# Designing an antibody Fv against an ASCH domain-containing protein

The target is an ASCH domain-containing protein from Candidatus Daviesbacteria.

Target sequence: MQKHLAIFKGNGGELILSGKKTVESRFSKRKSPPFNNISSGDLVYIKPTGKEIIGQFRVQKVIFFDGLEKKDIEEIKLKYGGNIVVEPEYWKKNLDSKYGTLIFISSSTRFLTSPIRIPKKDLRGWVVLG

Starting Fv, with its heavy (HC) and light (LC) chains each numbered sequentially: VH: QVQLQESGPGLVKPSETLSLTCTVSGFSDTDSLYHWVRQAPGKGLEWLGVIDDEEDKEYNTPFTSRLTISVDTSKNQFSLKLSSVTAADTAVYYCARSDHEGELHWGQGTLVTVSS VL: EIVLTQSPDFQSVTPKEKVTITCRASQSIDNSFHWYQQKPDQSPKLLIKHASTLQSGIPSRFSGSGSGTDFTLTINSLEAEDAATYYCQQYYEFPRTFGQGTKLEIK

Modelled complex:
């Protein structure tokens, strides 16, 4: 079991904690976490940009995509968009991505106070903690 | 070893846009950060901003309205545009690269003078 | 933003002396901290990373210590080539910030 830090620029973290968002998606043009770095049973801390960690979720299962094309992004949107719960602009922003990770959420827990402070030392939205 | 080289005009008129390019040998598909830092004559170092190869960026607060940093991985380049310059923007401009741990590996620097 | 304050601003030193330069952060930054050396008309050069790890190719007379808010660069036996300006830098968060610099001159 590994621990991760997921940084959210919008309200995706709150949507996970409320149960409305059941799939977290991460796309990139280069290989980067969580691609090939996350597994069933892993724990993910939820951190909104500019805020402390507000909760966590447990990974149920993952699907990795290696070599995405624009048609694949559109197929993912059709199949999983209702569970990913993002603004329409998200799909256009990620249309040229080559790597993807879909993370299915088994459970989530809201924190009253952040259990740890993790400084942001780079621009990435995902950090593998170990 | 990574090598970085700044290029662009050394003289810019007030109110115009300062434009610089940094060429990076071995532009990596690893998780590298690409920075601009400047140093006014006789003064200390001032961090301007950073971009990665996914085009995520952060700008230092005083520059958020005037600064644009961009990256072109096909050319192994990242660039700086600073609009509405004044004499206070006269400085040596450095490009730099860091890995995850924030250590900077610097280019040679290029002097840009803002003068009529 | 995190302010780094170096001390002293200037120091005139004799070769072979031990030199100590300090840098204080306005908040705890654990060991997310580097030291750089800059000689006239040159770009800065990394000396010490993560507060205490000597960069490859840097002479062993240089050392760094500290964590949290108080950091120290030490030159155990000063050589003439060490005349330069020294800057601390934090990488704990954005924006990155530098100390104001410490200039070392040889007597």
């Amino acid at each position: 079991m590994q621990k991760h830090l997921a940084i959210f620029k919008g309200n995706g973290g709150e949507l996970i904690l409320s149960g409305k968002k059941t799939v977290e998606s991460r796309f990139s043009k280069r290989k980067s976490p969580p691609f090939n770095n996350i597994s069933s049973g892993d724990l993910v801390y939820i951190k909104p940009t500019g805020k402390e960690i507000i909760g966590q979720f447990r990974v149920q299962k993952v699907i990795f995509f290696d070599g995405l094309e624009k048609k694949d992004i559109e197929e993912i949107k059709l199949k999983y968009g209702g569970n990913i719960v993002v603004e329409p602009e998200y799909w256009k922003k990620n249309l040229d991505s080559k790597y993807g990770t879909l993370i299915f959420i088994s459970s989530s827990t809201r924190f009253l106070t952040s259990p740890i402070r993790i400084p942001k030392k780079d621009l990435r939205g995902w950090v593998v903690l170990g | 070893q990574v090598q970085l080289q700044e290029s662009g005009p050394g003289l810019v008129k007030p109110s115009e846009t300062l434009s610089l390019t940094c060429t990076v040998s071995g532009f990596s598909d690893t998780d590298s950060l690409y920075h601009w830092v400047r140093q006014a004559p006789g003064k200390g170092l001032e961090w301007l901003g950073v971009i990665d190869d996914e085009e995520d960026k952060e700008y230092n607060t005083p520059f958020t309205s005037r600064l644009t940093i961009s990256v072109d991985t096909s050319k192994n380049q990242f660039s700086l545009k600073l609009s509405s310059v004044t004499a206070a923007d006269t400085a040596v401009y450095y490009c730099a690269r860091s890995d995850h741990e924030g250590e900077l590996h610097w280019g040679q620097g290029t002097l840009v003078t803002v003068s009529s | 933003e995190i302010v780094l304050t170096q001390s002293p601003d200037f120091q005139s030193v004799t070769p072979k002396e031990k030199v100590t330069i300090t840098c204080r952060a306005s908040q705890s930054i654990d060991n997310s901290f580097h030291w750089y050396q800059q000689k006239p008309d040159q770009s800065p050069k990394l000396l010490i990373k993560h507060a205490s790890t000597l960069q490859s190719g840097i002479p062993s007379r240089f050392s760094g210590s500290g964590s949290g808010t108080d950091f120290t660069l030490t030159i155990n036996s000063l050589e003439a080539e060490d005349a330069a300006t020294y800057y601390c830098q934090q990488y704990y968060e954005f924006p990155r910030t530098f100390g104001q610099g410490t200039k070392l001159e040889i007597k």

All the structures and binding outcomes here come from computation, and none has been measured.

## The heavy-chain loops and the target's basic surface

What does HC D31E, in CDR-H1, do to the starting design? It ranks about the same, so the start remains the reference, the best design so far. HC Asp31 packs against target Arg124 and forms a salt bridge with it, whereas the longer glutamate only grazes target Arg30 and Arg124. A new contact between HC His100 and target Asp122 may offset the loss.

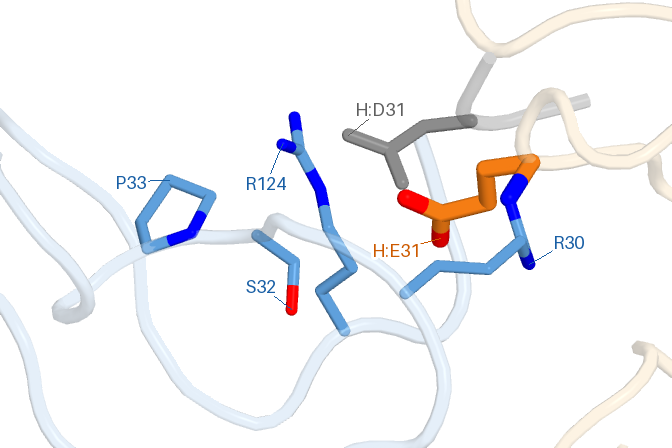
HC D31E, with the old side chain in gray, the new one in orange, and target Arg30, Ser32, Pro33 and Arg124 in blue. Dashes in these pictures mark polar contacts in a single prediction; only those that persist from model to model count as bonds in the text.

How does HC V50F, in CDR-H2, fare? The design ranks lower than the reference. HC Val50 rests against target Leu123, and with phenylalanine the complex cannot be modelled reliably. Both side chains are hydrophobic, so the likely problem is the size of the ring.

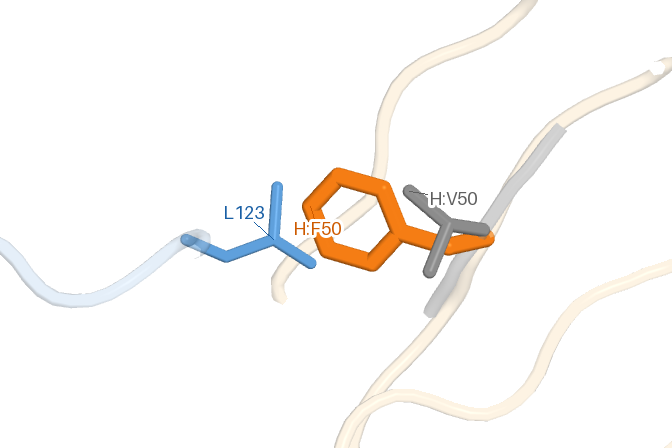
HC V50F near target Leu123, with the variant overlaid on the reference pose.

What follows from HC E54I in the same loop? Predicted affinity falls. HC Glu54 lies against target Ser28 and Lys29 and hydrogen-bonds to the backbone of target Lys29 and Arg30. An isoleucine side chain cannot make such bonds, which may be why the variant has no dependable placement.

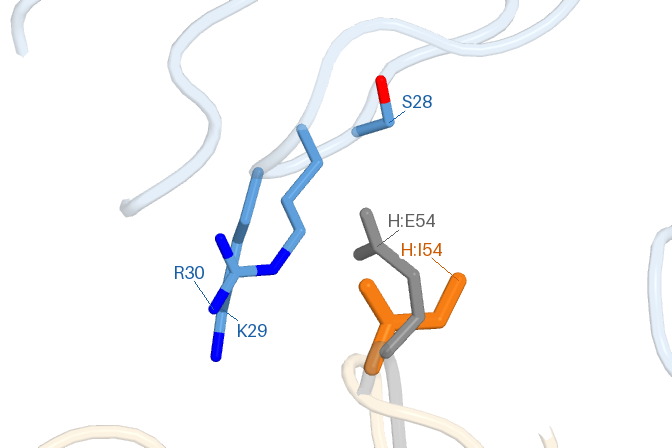
HC E54I overlaid on the reference pose, beside target Ser28, Lys29 and Arg30.

Does HC D29Q, which removes a charge from CDR-H1, move the ranking? It stays about level, and the change is not kept. HC Asp29 only brushes target Arg30, while the glutamine hydrogen-bonds to it through its own backbone. HC Asp31 meanwhile stops packing against target Arg124, so gain and loss may cancel.

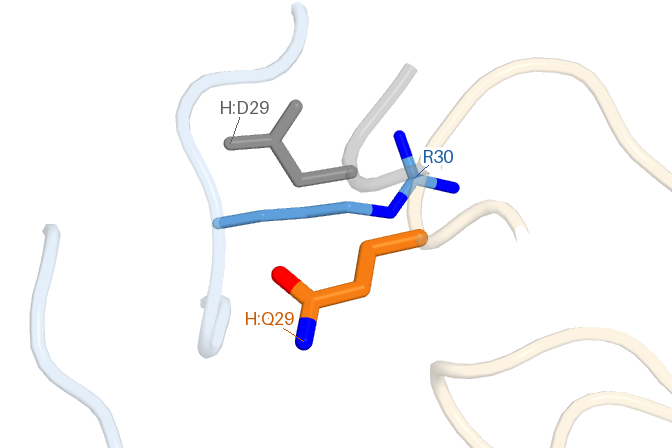
HC D29Q beside target Arg30.

What happens when HC T30E/E54D/G102H alters all three heavy-chain CDRs? The design scores above the start and becomes the reference. HC Thr30 and Gly102 have no steady target contacts, but HC Glu30 lightly touches target Arg30 and Lys31, and HC His102 packs against target Asp122. The shorter HC Asp54 loses the glutamate's hydrogen bonds and only skims target Ser28 and Lys29.

Nearby, HC Asp29 gains packing, a salt bridge and a backbone-to-backbone hydrogen bond with target Lys31, while HC Asp31, Leu33 and Asp56 each lose some packing. The new hold on target Lys31 and Asp122 plausibly outweighs the losses, though no single change can take the credit.

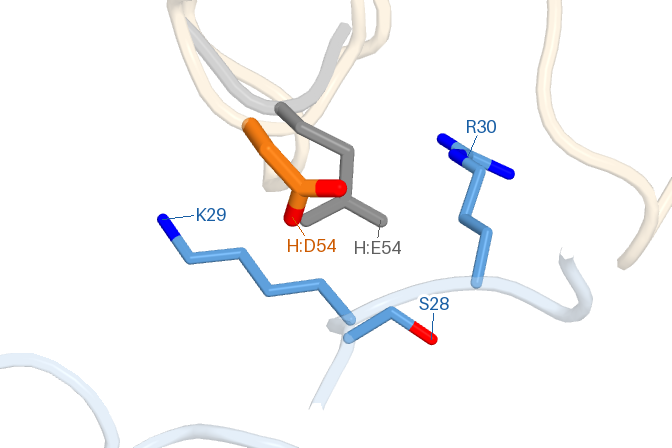
HC E54D with target Ser28, Lys29 and Arg30.

How does HC D31E compare in this new setting? It ranks lower. Both acids share a backbone hydrogen bond with target Lys31 and form a salt bridge with target Arg124, but glutamate gives up packing against target Ser32. HC Ser28 also loses its backbone hydrogen bond to target Arg30, and HC His100 its hold on target Arg124. The extra length seems to disturb the neighbors in this arrangement.

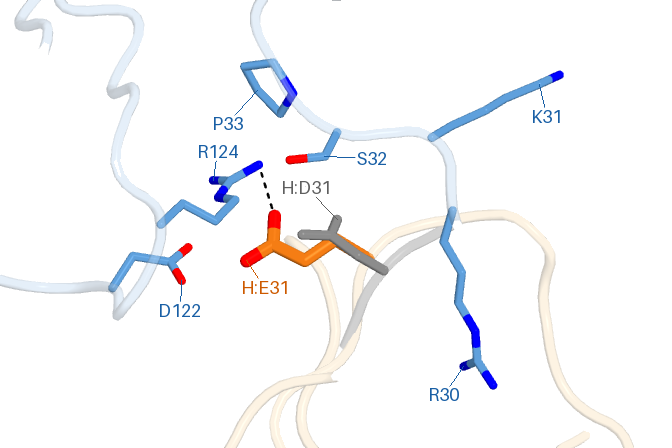
HC D31E among target Arg30, Lys31, Ser32 and Arg124.

## Around target residues Arg117 to Arg124

What is the effect of HC I51M in CDR-H2? Predicted affinity falls. Isoleucine and methionine both make only glancing contact with target Leu123, so the contacts do not explain the result. The branched isoleucine may help to support the loop's shape.

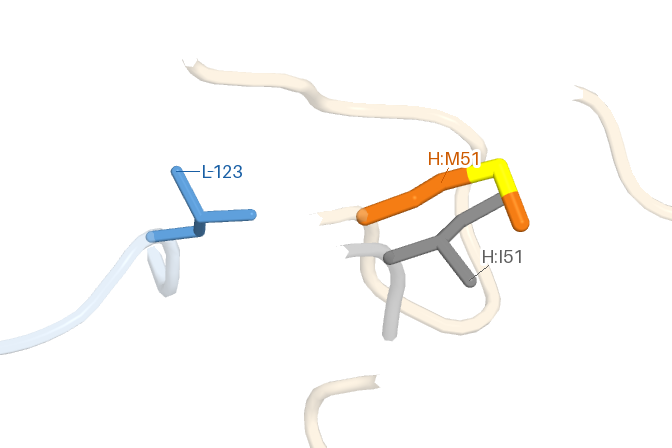
HC I51M near target Leu123.

Where does LC E93D, in CDR-L3, place the design? It scores below the reference. LC Glu93 grazes target Arg117, Pro119 and Lys120, and aspartate reaches only the last of these. HC His102 and LC Tyr91 gain contacts with target Lys121, but HC Asp29 loses its packing, salt bridge and backbone bond with target Lys31. This suggests that a small light-chain change can shift the whole Fv at the expense of CDR-H1.

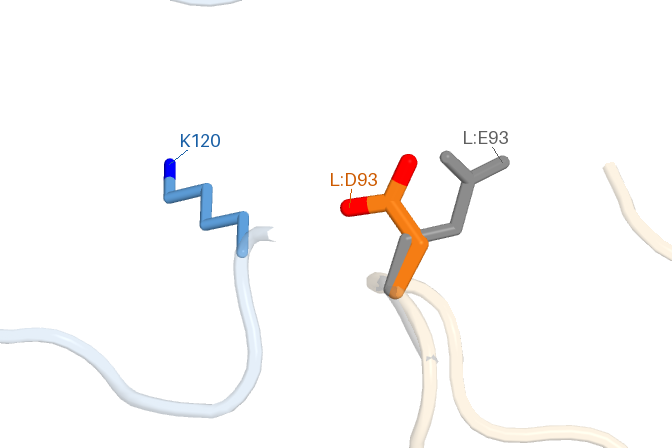
LC E93D near target Lys120, with the earlier binder overlaid on the new pose.

What comes of combining HC K57T/H100Y with LC R96W? The combination ranks lower. HC position 57, in CDR-H2, stays at the fringe of target Leu123. In CDR-H3, HC Tyr100 trades the histidine's hydrogen bond to target Arg124 for bonds to the backbone of target Lys31 and Ser32, and packs against target Ser32, Pro33 and Arg124. In CDR-L3, LC Trp96 loses the arginine's hydrogen bond to the target Lys121 backbone. That loss may matter, but other contacts shift too, and the effects cannot be separated.

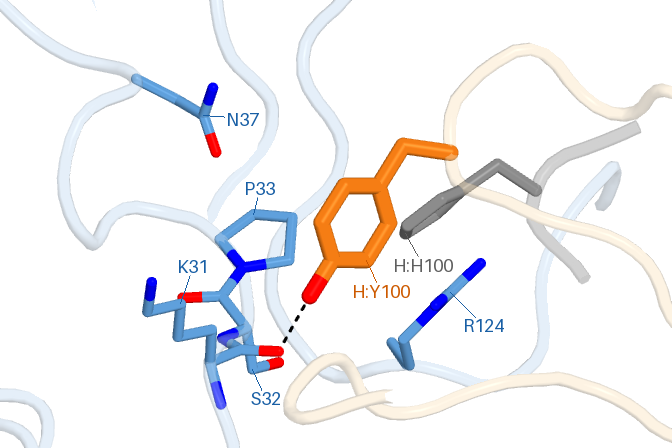
HC H100Y with target Lys31, Ser32, Pro33, Asn37 and Arg124.

## Across both target loops

How does HC D29N/D53E fare together with LC R96E? Predicted affinity falls sharply, and no reliable complex emerges. In the reference, HC Asp29 and Asp53 form salt bridges with target Lys31 and Arg30 respectively, and LC Arg96 donates a hydrogen bond to the target Lys121 backbone. The changes neutralize one acid, lengthen the other and replace the donor with an acceptor. Any of these could contribute.

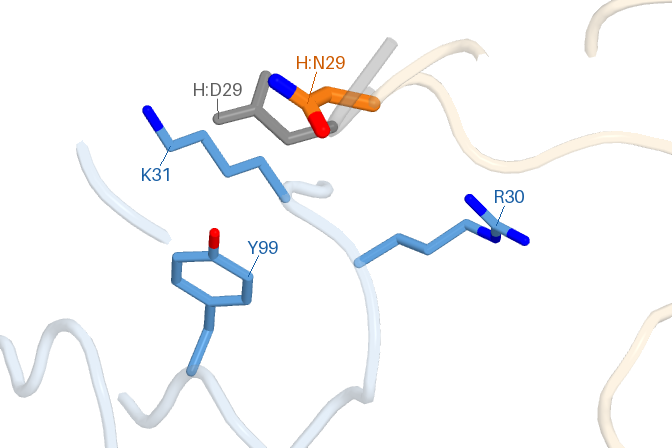
HC D29N beside target Arg30, Lys31 and Tyr99.

What does HC H100Y do on its own? It scores below the reference. Like histidine, tyrosine packs against and hydrogen-bonds to target Arg124. It adds a hydrogen bond to target Ser32 and packing against target Pro33, while HC His102 gains contact with target Lys121. These gains do not account for the drop, but both designs with this tyrosine rank lower, so the smaller ring may fit better.

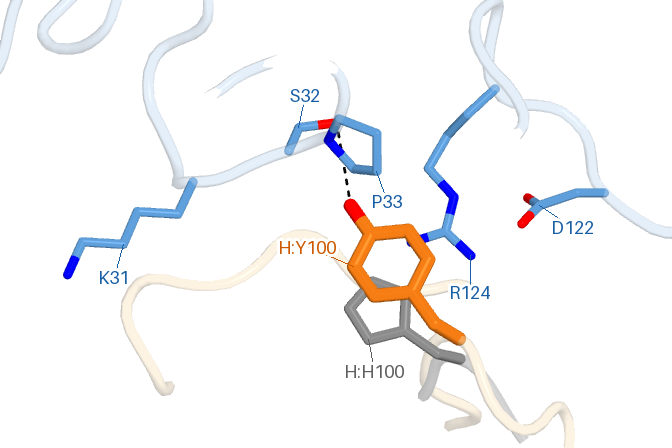
HC H100Y among target Lys31, Ser32, Pro33, Asp122 and Arg124.

Where does HC S28D/D52I/D56N, spanning CDR-H1 and CDR-H2, rank? It ranks far lower, with no trustworthy pose. In the reference, the HC Ser28 backbone hydrogen-bonds to target Arg30, HC Asp52 lies against target Leu123, and HC Asp56 pairs with target Lys9. Losing that salt bridge or crowding the leucine with a branched side chain could be costly, though neither is tested alone.

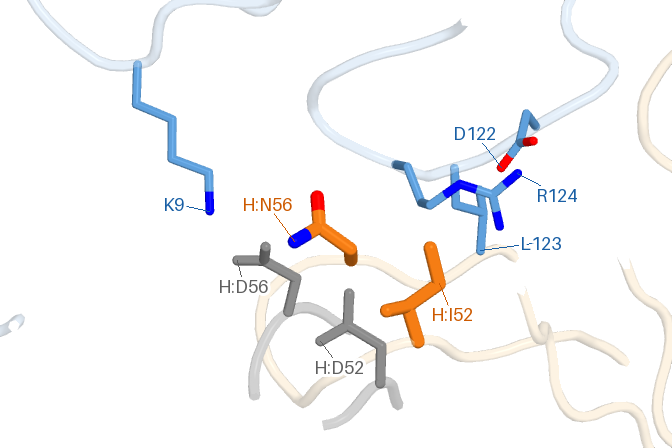
HC D52I/D56N with target Lys9, Asp122, Leu123 and Arg124.

What about HC D29W/L33Y, in CDR-H1, with LC F94Y, in CDR-L3? This design scores far below the reference and cannot be placed with confidence. Before the changes, HC Asp29 grips target Lys31, HC Leu33 touches target Leu123, and LC Phe94 lies along target Lys120 to Leu123. Every replacement is larger and one removes a salt-bridging charge, so crowding and lost attraction are both plausible causes.

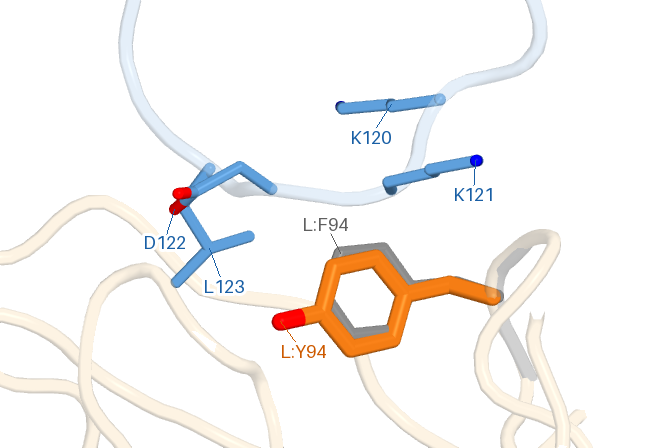
LC F94Y overlaid on the reference pose, beside target Lys120, Lys121, Asp122 and Leu123.

## Along target residues Lys121 to Arg124

What happens when HC L33E puts an acid in place of a hydrophobic residue? Predicted affinity rises, and this design becomes the reference. Leucine only packs against target Leu123. Glutamate keeps that contact, hydrogen-bonds to the same residue's backbone and packs against target Asp122, despite their like charges.

HC His102 also gains a hydrogen bond to target Asp122 and contact with target Lys121, and HC Asp31 packs against target Lys31, while HC Glu58 and LC Phe94 let go of target Lys120. The new hydrogen bonds probably outweigh both the repulsion and these losses.

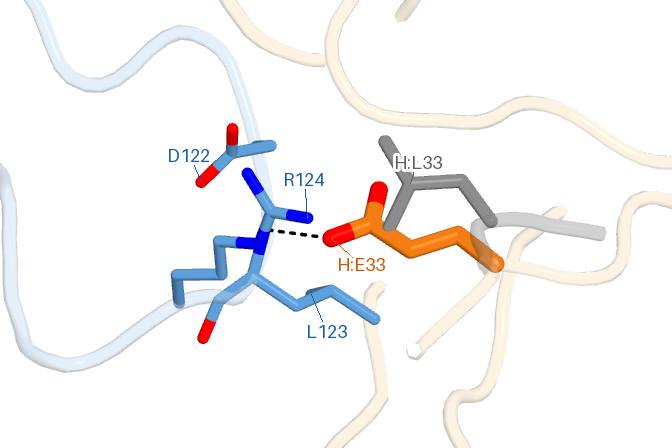
HC L33E with target Asp122, Leu123 and Arg124.

With HC Glu33 in place, how does HC D31E do? It ranks about level, and the reference keeps its aspartate. Glutamate preserves the backbone bond with target Lys31 but no longer packs against it. It adds a hydrogen bond to target Ser32, and a bond from its own backbone replaces the salt bridge to target Arg124. The exchange appears roughly even.

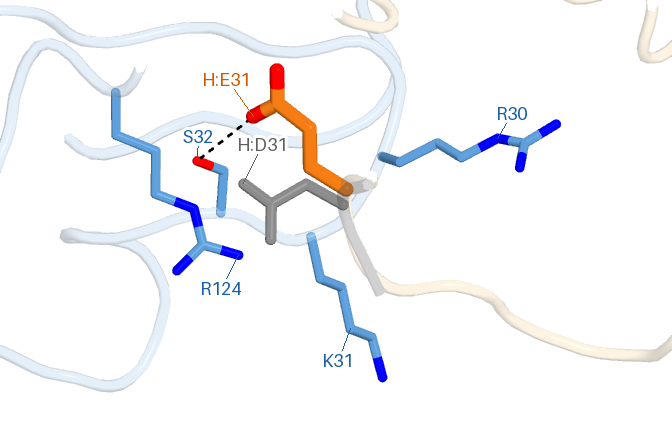
HC D31E beside target Arg30, Lys31, Ser32 and Arg124.

What does LC S32D bring to CDR-L1? The design ranks lower. LC Ser32 hydrogen-bonds to target Lys121, and aspartate replaces this with packing and a salt bridge. However, that lysine loses its salt bridge with LC Asp30 and its contact with LC Tyr91, and HC Asp31 stops packing against target Lys31. The new acid seems to compete for a lysine that already has good partners.

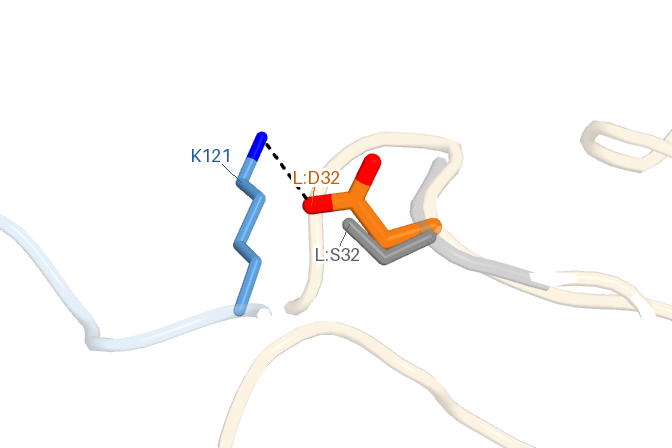
LC S32D beside target Lys121.

How does HC D52N, an acid-to-amide change in CDR-H2, compare? It scores above the reference and is kept. Both residues pack against target Leu123, but now HC Asp56 does too, and HC Asp31 gains a hydrogen bond to target Ser32. Asparagine keeps nearly the same shape while shedding a charge that has no salt-bridge partner. This may ease burial against the leucine and reduce repulsion among the binder's acids.

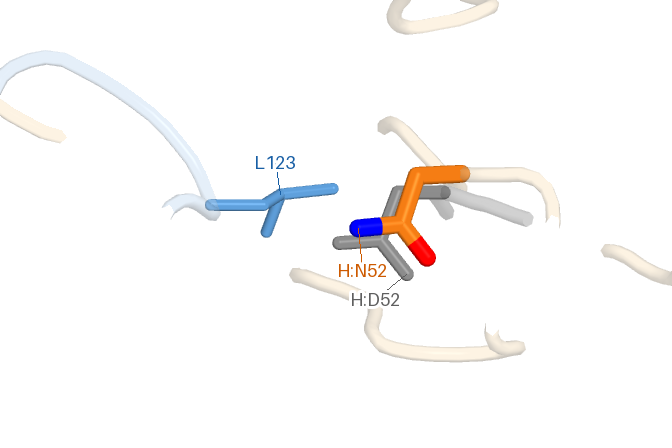
HC D52N beside target Leu123.

## The whole interface

The best design overall carries HC T30E/L33E/D52N/E54D/G102H with an unchanged light chain. It ranks far higher than the start, and its interface is predicted with confidence.

Final sequence: VH: QVQLQESGPGLVKPSETLSLTCTVSGFSDEDSEYHWVRQAPGKGLEWLGVINDDEDKEYNTPFTSRLTISVDTSKNQFSLKLSSVTAADTAVYYCARSDHEHELHWGQGTLVTVSS VL: EIVLTQSPDFQSVTPKEKVTITCRASQSIDNSFHWYQQKPDQSPKLLIKHASTLQSGIPSRFSGSGSGTDFTLTINSLEAEDAATYYCQQYYEFPRTFGQGTKLEIK

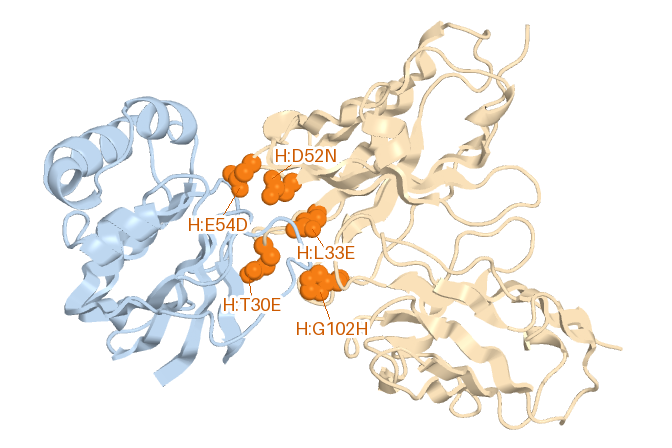
The final complex, with the target in pale blue, the binder in pale orange and the side chains that differ from the start as orange spheres.

The predictions favor short acids facing the target's basic residues. HC Asp31 pairs with target Arg124, HC Asp53 with target Arg30, HC Asp56 with target Lys9, and LC Asp30 with target Lys121. Hydrogen bonds to the target's backbone complement these pairs: HC Asp29 and Asp31 to target Lys31, HC Asp54 to target Lys29, HC Glu33 to target Leu123, and LC Arg96 to target Lys121.

Target Leu123 is the hydrophobic center, where the favored design has a compact valine at HC 50, a neutral amide at HC 52 and phenylalanine at LC 94. Histidines at HC 100 and 102 cover target Arg124 and Asp122, and a small, neutral serine suits LC 32.

The predictions argue against bulkier side chains at HC 50 and 100, isoleucine at HC 54, methionine at HC 51, a shorter acid at LC 93 and a competing acid at LC 32. Lengthening HC Asp31 brings no gain in any setting tried. Although this surface is rich in lysine and arginine, an added acid appears to help only where it finds a partner without costing its neighbors more than it gains.